Substitutions in an antibody Fv against a Thermoplasmatales nucleotidyl transferase domain protein

The target is a polymerase nucleotidyl transferase domain-containing protein from unclassified Thermoplasmatales.

Target sequence: MELIVKRAIRRKWVFENLQDHLRNIKAVALKLDESAKVFIFGSVAKSGYLLSSDIDILIVTDIAPEVVISSLWKEGFSDPFEFHVRNKQFAELYRKEYGLTEV

Starting Fv, numbered sequentially along each chain: VH: EVQLQQSGAEIVRSGASVKLSCAASGFDLTDYNIHWVKQRPEQGLEWIGWIRDRRSKTAYAPKFQGKATMTADTSSNTAYLQLSRLTSEDTAVYFCNGIMYEEGGIAFDYWGQGTTLTVSS VL: DVLMTQTPLSLPVSLGDQASISCRSSQSLLSSNGNTYLEWYLQKPGQSPKLLIYKVSNRFSGVPDRFSGSGSGTDFTLKISRVEAEDLGVYYCFQDSYLPATFGGGTKLEIK

The predicted pose of the binder on its target:
């Protein structure tokens, strides 16, 4: 019960401060790969989200996904973020299927 | 009370498989990175890998690729470690460790009590 | 794989002594994101490991201030300013800057 309330409070804080969080996520990605590109997509990007929604982030880089994702998690970027790490070729599939907004 | 409760001791024959469990209570497993750690006497601690239940993201140490399979079940709030093709080298205590990060640090760090696995010939 | 070498293997002390444990890595633990993910754990007899220090020098919540971590690059130190009976056990350094994450071999802190 208390942990469910703590999760909801954290999610609300992240959503209310989303632009700050996105800027910091991009900063971590750029330290790993200065040519990385970061996008937001999905329901949050379309402004049709709920507090239960994931925040879908696409990171375009040749750095191994597990390295990028674990670095982001270790810096505190976890729930509600969902990270997708792809090289340029696979990232084009995301552009064709989703509306991408660059961070 | 927050805890990770691991399954009881196992004695398993060489060549078989075993599935060890790590049940979380007092917190939602999906909010944590779950690490698995092997401890043999005389050889200390050895990192097996981590799993994050959301979309089953994993990373494994190369030594455990093909040997270990980590899974999680959100309905039972339980993480699992499956070990295949058991040999005497797999005799050890296995710990699960749940970590929740926060900005710049570690918010929570919980360890299960360990499960002793004995592989018999 | 990053090899983590701890010295000494055994460290006998009297209660109240300062203790110092060294951990050296086979390569710099400064990751490409600029952080050094070096942690220290204590495992008391019959217990699970417990986190003491993360990111080289940050004490985890509830860890007494007699514990301090320092170092950079390949050379790291855990210090205990005044050893108490509850501090006895095996200390491990751990790196998570590079996959696979790796532990040091352990240092047993014990009474003379």
């Amino acid at each position: 019960m208390e942990l469910i309330v703590k999760r909801a409070i954290r999610r609300k804080w992240v959503f209310e401060n989303l632009q700050d969080h996105l800027r910091n996520i991009k900063a971590v990605a750029l330290k790993l790969d200065e040519s990385a590109k970061v996008f937001i997509f999905g329901s949050v990007a379309k402004s049709g989200y709920l507090l239960s929604s994931d925040i879908d982030i696409l990171i375009v880089t040749d750095i191994a996904p597990e390295v990028v994702i674990s670095s982001l998690w270790k810096e505190g970027f976890s729930d509600p973020f969902e990270f997708h790490v792809r090289n340029k070729q696979f990232a084009e599939l995301y552009r064709k299927e989703y509306g991408l907004t660059e961070v | 009370e927050v805890q990770l409760q691991q399954s009881g001791a196992e004695i398993v024959r060489s060549g078989a498989s075993v599935k060890l469990s790590c049940a979380a209570s007092g917190f939602d497993l999906t909010d944590y990175n779950i690490h698995w750690v092997k401890q043999r006497p005389e050889q200390g601690l050895e990192w097996i890998g981590w799993i994050r239940d959301r979309r089953s993201k994993t990373a494994y140490a190369p030594k455990f690729q093909g040997k270990a399979t980590m899974t999680a079940d959100t309905s039972s709030n339980t993480a699992y470690l499956q070990l295949s093709r058991l040999t005497s080298e797999d005799t050890a205590v296995y710990f699960c460790n749940g970590i929740m990060y926060e900005e710049g640090g570690i918010a929570f760090d919980y360890w299960g009590q360990g499960t002793t696995l004995t592989v018999s010939s | 794989d990053v090899l983590m070498t701890q010295t000494p293997l055994s460290l006998p002390v009297s209660l109240g002594d300062q203790a110092s444990i060294s951990c050296r890595s086979s390569q710099s633990l400064l990751s490409s994101n600029g952080n050094t993910y070096l942690e220290w754990y204590l495992q008391k007899p019959g217990q699970s490991p417990k986190l003491l220090i993360y990111k080289v020098s940050n004490r985890f919540s509830g860890v007494p201030d007699r514990f301090s971590g320092s170092g950079s690059g390949t050379d790291f130190t855990l210090k205990i300013s005044r050893v108490e009976a509850e501090d006895l056990g095996v200390y491990y350094c751990f790196q998570d800057s590079y996959l696979p994450a790796t532990f040091g071999g352990g240092t047993k802190l014990e009474i003379k």

The structures and binding effects described here, however plausible, are computed predictions and have not been measured.

1. Heavy-chain T30S, R55K and G104A versus the starting sequence: the variant is predicted to bind more weakly. In CDR-H2, Arg55 forms a salt bridge with target Glu82 and a hydrogen bond to His84 on the same strand, while heavy-chain Thr30 and Gly104 only graze the target. The variant has no reliable bound structure. Lysine may fail to reproduce the arginine's spread of hydrogen bonds, but its effect is not isolated. The starting sequence remains the parent sequence.

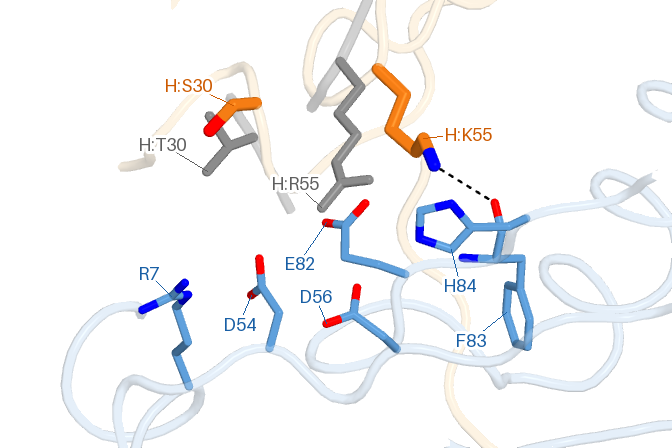
Heavy-chain R55K and T30S near target Arg7, Glu82 and His84, with old side chains gray, new ones orange and target residues blue. These views use one predicted model apiece and draw its polar contacts as dashes; a bond that most other predictions lack is treated as absent in the text.

2. In the light-chain N33L and N35L mutant, predicted target binding is enhanced. Both positions lie in CDR-L1. Asn33 rests against target Leu32 alone, whereas Leu33 also reaches Val28 and Lys31 on that helix. Light-chain position 35 trades a hydrogen bond to target Glu75 for packing against it. Better cover of a nonpolar helical patch is a plausible reason, although either leucine could contribute. Both enter the parent sequence.

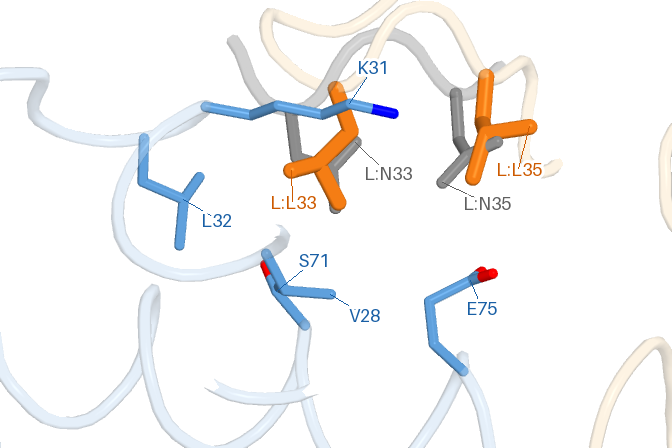
Light-chain N33L and N35L with target Val28, Lys31, Leu32, Ser71 and Glu75.

3. Heavy-chain R52S and K57R with light-chain L99V render the binder far less potent in its predicted binding. In the parent sequence, CDR-H2 residues Arg52 and Lys57 lie against target Trp73, and the lysine also engages target Ile69, Glu82 and the Phe83 backbone. Leu99 of CDR-L3 touches target Glu66. The shorter serine and valine may leave gaps, but the variant cannot be placed with enough certainty to tell. None is kept.

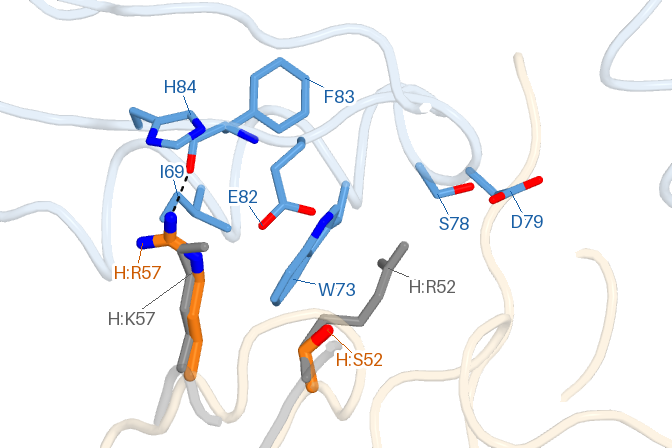
Heavy-chain K57R and R52S with target residues including Ile69, Trp73, Glu82 and Phe83.

4. Applied to this binder, heavy-chain G104S with light-chain D96Y is predicted to be detrimental to binding. In CDR-L3, Tyr96 retains the aspartate's packing and backbone hydrogen bond with target Lys74 but cannot form its salt bridge. Heavy-chain Ser104 makes no lasting contact, and light-chain Leu35 comes away from target Glu75. New salt bridges appear elsewhere, so the contacts do not point to a single cause. The parent sequence stands.

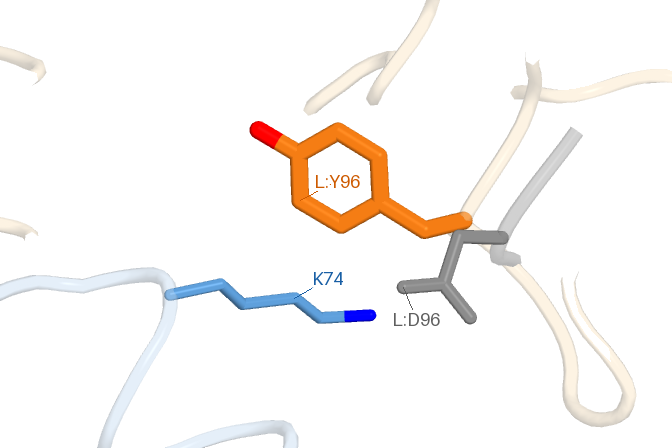
Light-chain D96Y beside target Lys74.

5. With heavy-chain R54I and G104P and light-chain L33F, the modelled grip on the target is far looser than before. No dependable complex emerges. Isoleucine cannot replace the salt bridge from heavy-chain Arg54 to target Asp54, and proline restricts the CDR-H3 backbone. Phenylalanine may be too bulky where the leucine meets target Val28, Lys31 and Leu32. Any of these could be responsible, and all are dropped.

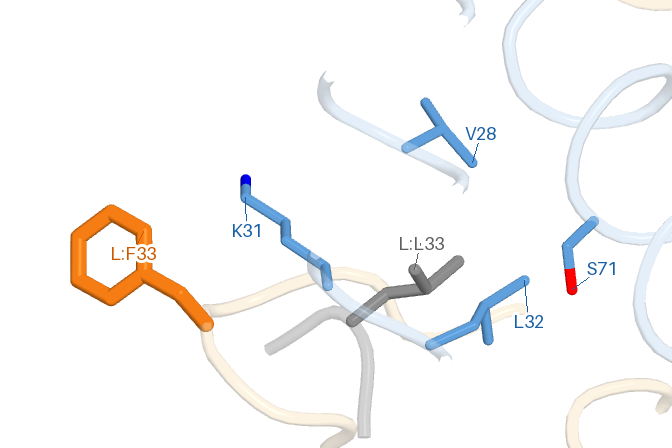
Light-chain L33F, overlaid on the parent sequence's pose, with target Val28, Lys31, Leu32 and Ser71.

6. Heavy-chain D31P and light-chain D96E versus the parent sequence: the two designs are predicted to bind about the same. In CDR-H1, Asp31 pairs with target Arg7 but sits near the like charge of target Asp79, whereas proline packs against both. Light-chain Glu96 keeps the packing and backbone hydrogen bond with target Lys74 without the salt bridge. Relief of repulsion and new contacts elsewhere may offset the lost charge pairs. Neither substitution is carried forward.

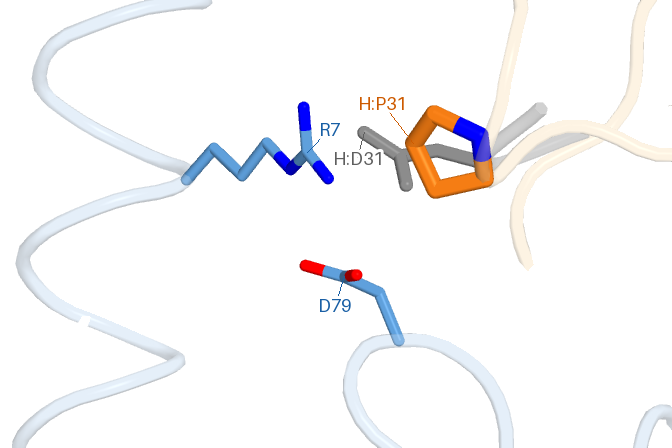
Heavy-chain D31P with target Arg7 and Asp79.

7. In the heavy-chain F27Y, D31Y and R52W mutant, computed target binding is enhanced. In CDR-H1, Tyr27 rests on target Leu3 as phenylalanine does, and Tyr31 offers an uncharged surface to target Arg7 and Asp79. In CDR-H2, Trp52 meets target Ile69 and Ser78, replacing the arginine's contact with Trp73. The broad indole and the removal of a negative charge near target Asp79 may both help. All three join the parent sequence.

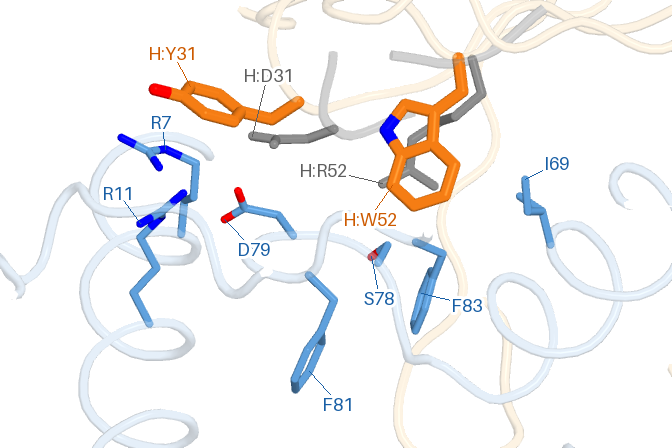
Heavy-chain R52W and D31Y with target residues including Arg7, Ile69, Ser78 and Asp79.

8. Heavy-chain Y31G and light-chain Y37S are expected to render the binder far less potent at binding the target. Heavy-chain Tyr31 covers target Arg7 and Asp79, while Tyr37 of CDR-L1 lies along target Lys74 and hydrogen-bonds to Glu75. The variant's placement is uncertain, but glycine and serine are probably too small to preserve these contacts. Both tyrosines stay.

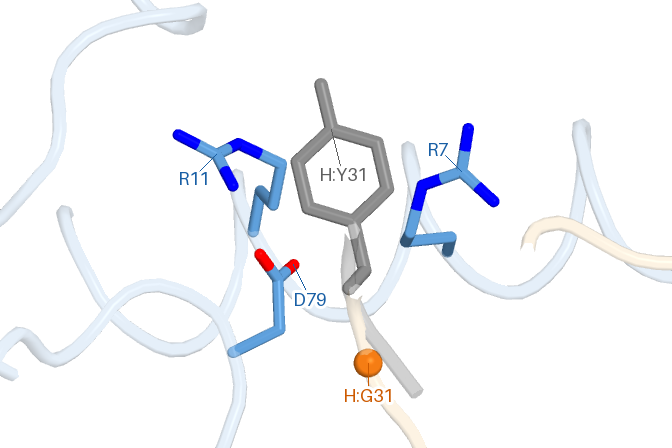
Heavy-chain Y31G with target Arg7, Arg11 and Asp79.

9. Applied together, heavy-chain Y31V and Y101W are predicted to be beneficial for binding. Each keeps its partners: Val31 touches target Arg7 and Asp79, and Trp101 in CDR-H3 touches target Trp73 and Lys74. Heavy-chain Tyr32 gains contact with target Leu3, while salt bridges to target Lys6 and Glu75 disappear. Position 31 apparently needs no ring, and the larger indole may cover the helix better, though this step does not separate the two. Both are carried forward.

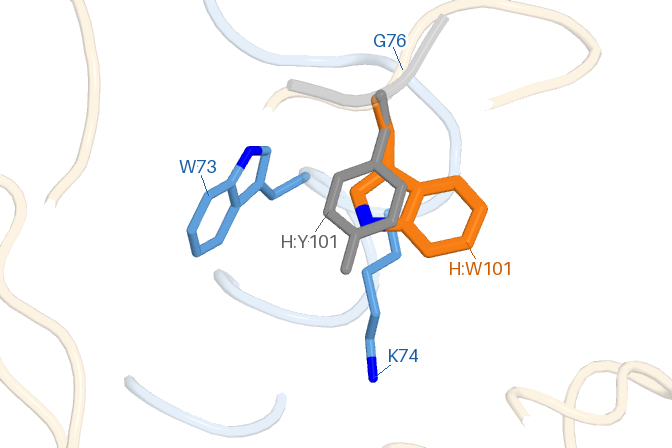
Heavy-chain Y101W with target Trp73, Lys74 and Gly76.

10. With heavy-chain Y32L and light-chain L33W, the predicted grip is much looser than before. In the parent sequence, Tyr32 of CDR-H1 leans on target Leu3, and light-chain Leu33 sits among target Val28, Lys31, Leu32 and Glu75. The variant yields no trustworthy binding geometry. Tryptophan may crowd the leucine's site, as suspected for phenylalanine in step 5, but losing the heavy-chain tyrosine could also matter. The parent sequence is unchanged.

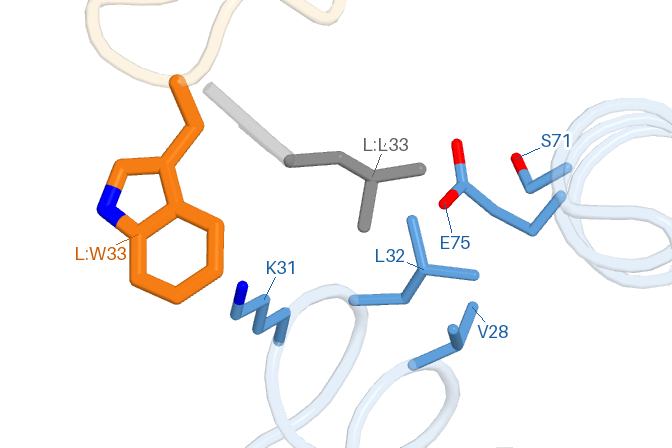
Light-chain L33W, overlaid on the parent sequence's pose, with target Val28, Lys31, Leu32, Ser71 and Glu75.

11. Heavy-chain D28G and light-chain L35Y versus the parent sequence: the variant is computed to bind far more weakly. Asp28 in CDR-H1 only brushes target Arg7, and glycine makes no stable contact. Light-chain Tyr35 packs against target Glu75, which the leucine now hardly reaches. Meanwhile, heavy-chain Val31, Tyr32 and Arg54 lose contacts with target Arg7, Leu3 and Glu82, respectively. Glycine may loosen CDR-H1, or the tyrosine may shift the whole Fv. Neither is retained.

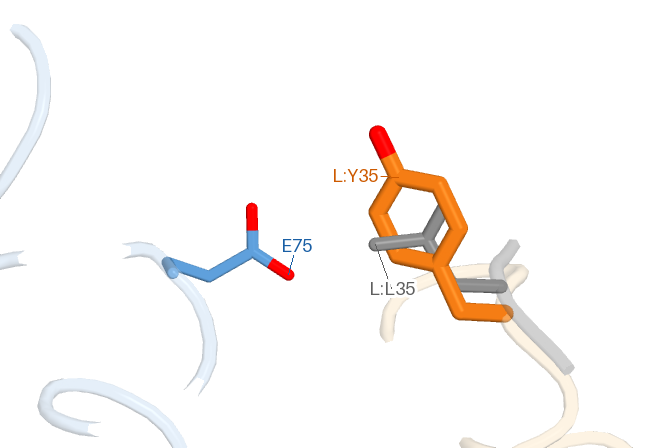
Light-chain L35Y beside target Glu75.

12. In the light-chain L35A and L99M mutant, predicted target binding is enhanced. Ala35, like the leucine, only skims target Glu75. In CDR-L3, Met99 touches target Glu66, whereas Leu99 touches both Glu66 and Val67. Heavy-chain Arg55 also comes near the like charge of target Arg86. These contacts do not explain the gain. Both substitutions pass into the parent sequence.

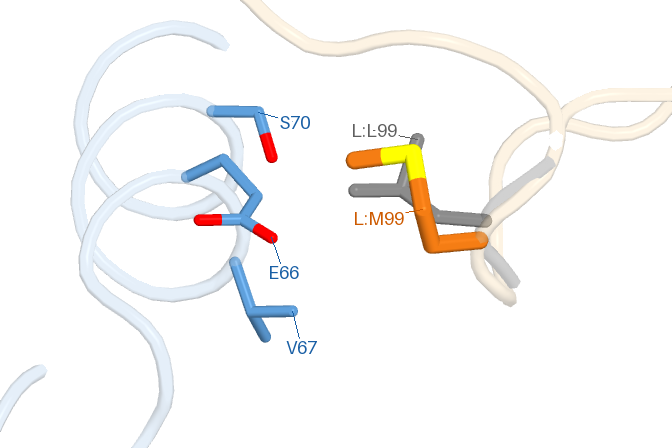
Light-chain L99M with target Glu66, Val67 and Ser70.

13. Heavy-chain N33Q and R55D with light-chain Y37P render the binder far less potent in its modelled binding. No convincing bound arrangement is found. Aspartate puts a negative charge where Arg55 pairs with target Glu82, which probably causes repulsion. Proline removes the tyrosine that holds target Lys74 and Glu75, and glutamine lengthens a CDR-H1 side chain already against target Trp73. Their shares of the loss are unknown, and all are discarded.

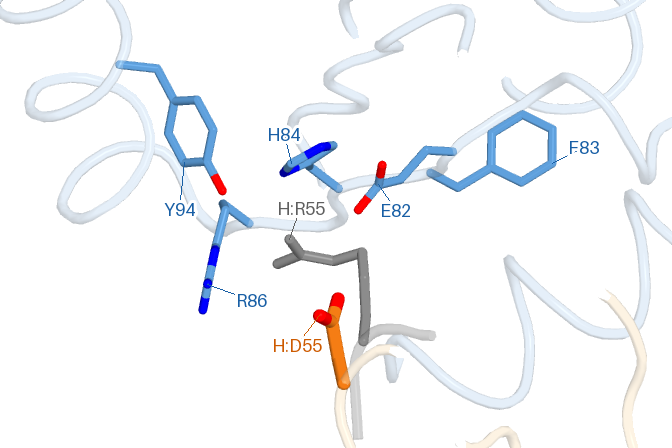
Heavy-chain R55D, overlaid on the parent sequence's pose, with target Glu82, Phe83, His84, Arg86 and Tyr94.

14. Applied to this binder, light-chain L33G and D96E are predicted to be strongly detrimental to binding. Leu33 now spans two target helices, touching Val28, Lys31 and Leu32 on one and Ser71 and Glu75 on the other. Light-chain Asp96 pairs with target Lys74. The variant has no well-defined position on the target. Since D96E is tolerated alongside heavy-chain D31P in step 6, loss of the leucine is the likelier cause, though the backgrounds differ. Neither substitution is kept.

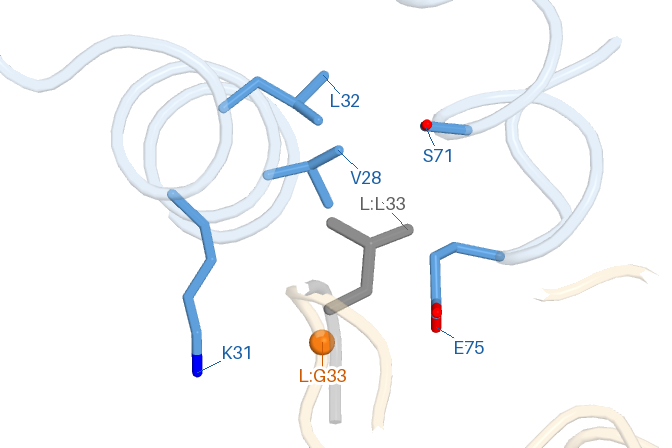
Light-chain L33G with target Val28, Lys31, Leu32, Ser71 and Glu75.

15. With heavy-chain W52R and W101Y and light-chain M99L, the computed grip is far looser than before. Each substitution restores a starting residue. Heavy-chain Arg52 keeps the tryptophan's contact with target Trp73 but loses Ile69, and Tyr101 still meets target Trp73 and Lys74. Light-chain Leu99 touches target Val67 as well as Glu66. With partners so similar, the extent of nonpolar packing may be what differs. The result supports Trp52, Trp101 and Met99 as a group, and they stay.

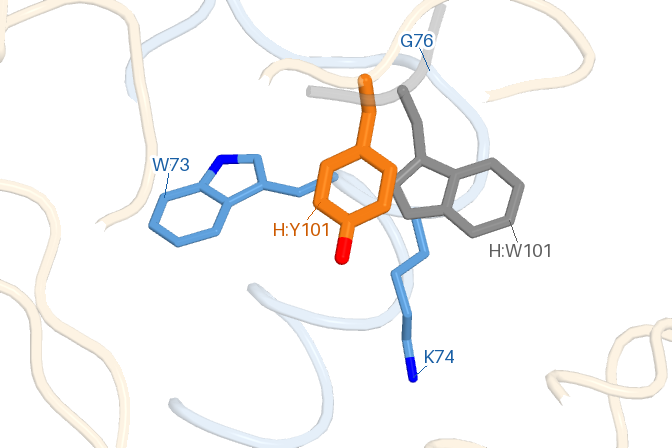
Heavy-chain W101Y with target Trp73, Lys74 and Gly76.

The best design is the one from step 12, which is predicted to bind far better than the start. It carries heavy-chain F27Y, D31V, R52W and Y101W, and light-chain N33L, N35A and L99M.

Final sequence: VH: EVQLQQSGAEIVRSGASVKLSCAASGYDLTVYNIHWVKQRPEQGLEWIGWIWDRRSKTAYAPKFQGKATMTADTSSNTAYLQLSRLTSEDTAVYFCNGIMWEEGGIAFDYWGQGTTLTVSS VL: DVLMTQTPLSLPVSLGDQASISCRSSQSLLSSLGATYLEWYLQKPGQSPKLLIYKVSNRFSGVPDRFSGSGSGTDFTLKISRVEAEDLGVYYCFQDSYMPATFGGGTKLEIK

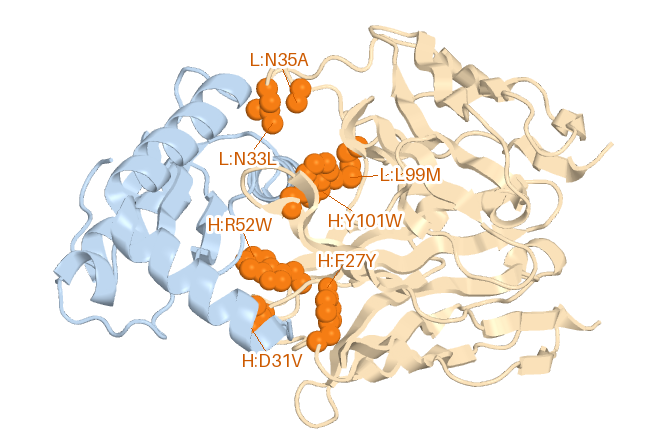
The whole final complex, with the target pale blue, the binder pale orange and side chains that differ from the start as orange spheres.

The predictions favor a binder centered on the target helix from Glu66 to Glu75. Tryptophans at heavy-chain 52 and 101 join Asn33 and Trp50 of the same chain around target Trp73. Light-chain Tyr37 and Asp96 hold target Lys74 through packing and charge pairing, and light-chain Met99 rests on target Glu66. Next to this core, a medium-sized aliphatic side chain, leucine, is favored at light-chain 33 against target Val28, Lys31 and Leu32, while alanine suffices at light-chain 35. On the heavy chain, the favored design has aromatic residues at 27 and 32 over target Leu3 and an uncharged side chain at 31 against target Arg7 and Asp79. Its arginines at 54 and 55 face target Asp54 and Glu82.

The predictions disfavor aromatic residues or glycine at light-chain 33, tyrosine at light-chain 35 or 96, and loss of light-chain Tyr37. They also disfavor glycine at heavy-chain 28 or 31 and the tested replacements of heavy-chain Arg54, Arg55 and Gly104, even though Gly104 scarcely meets the target. Every step combines substitutions, so each single-position preference is an inference.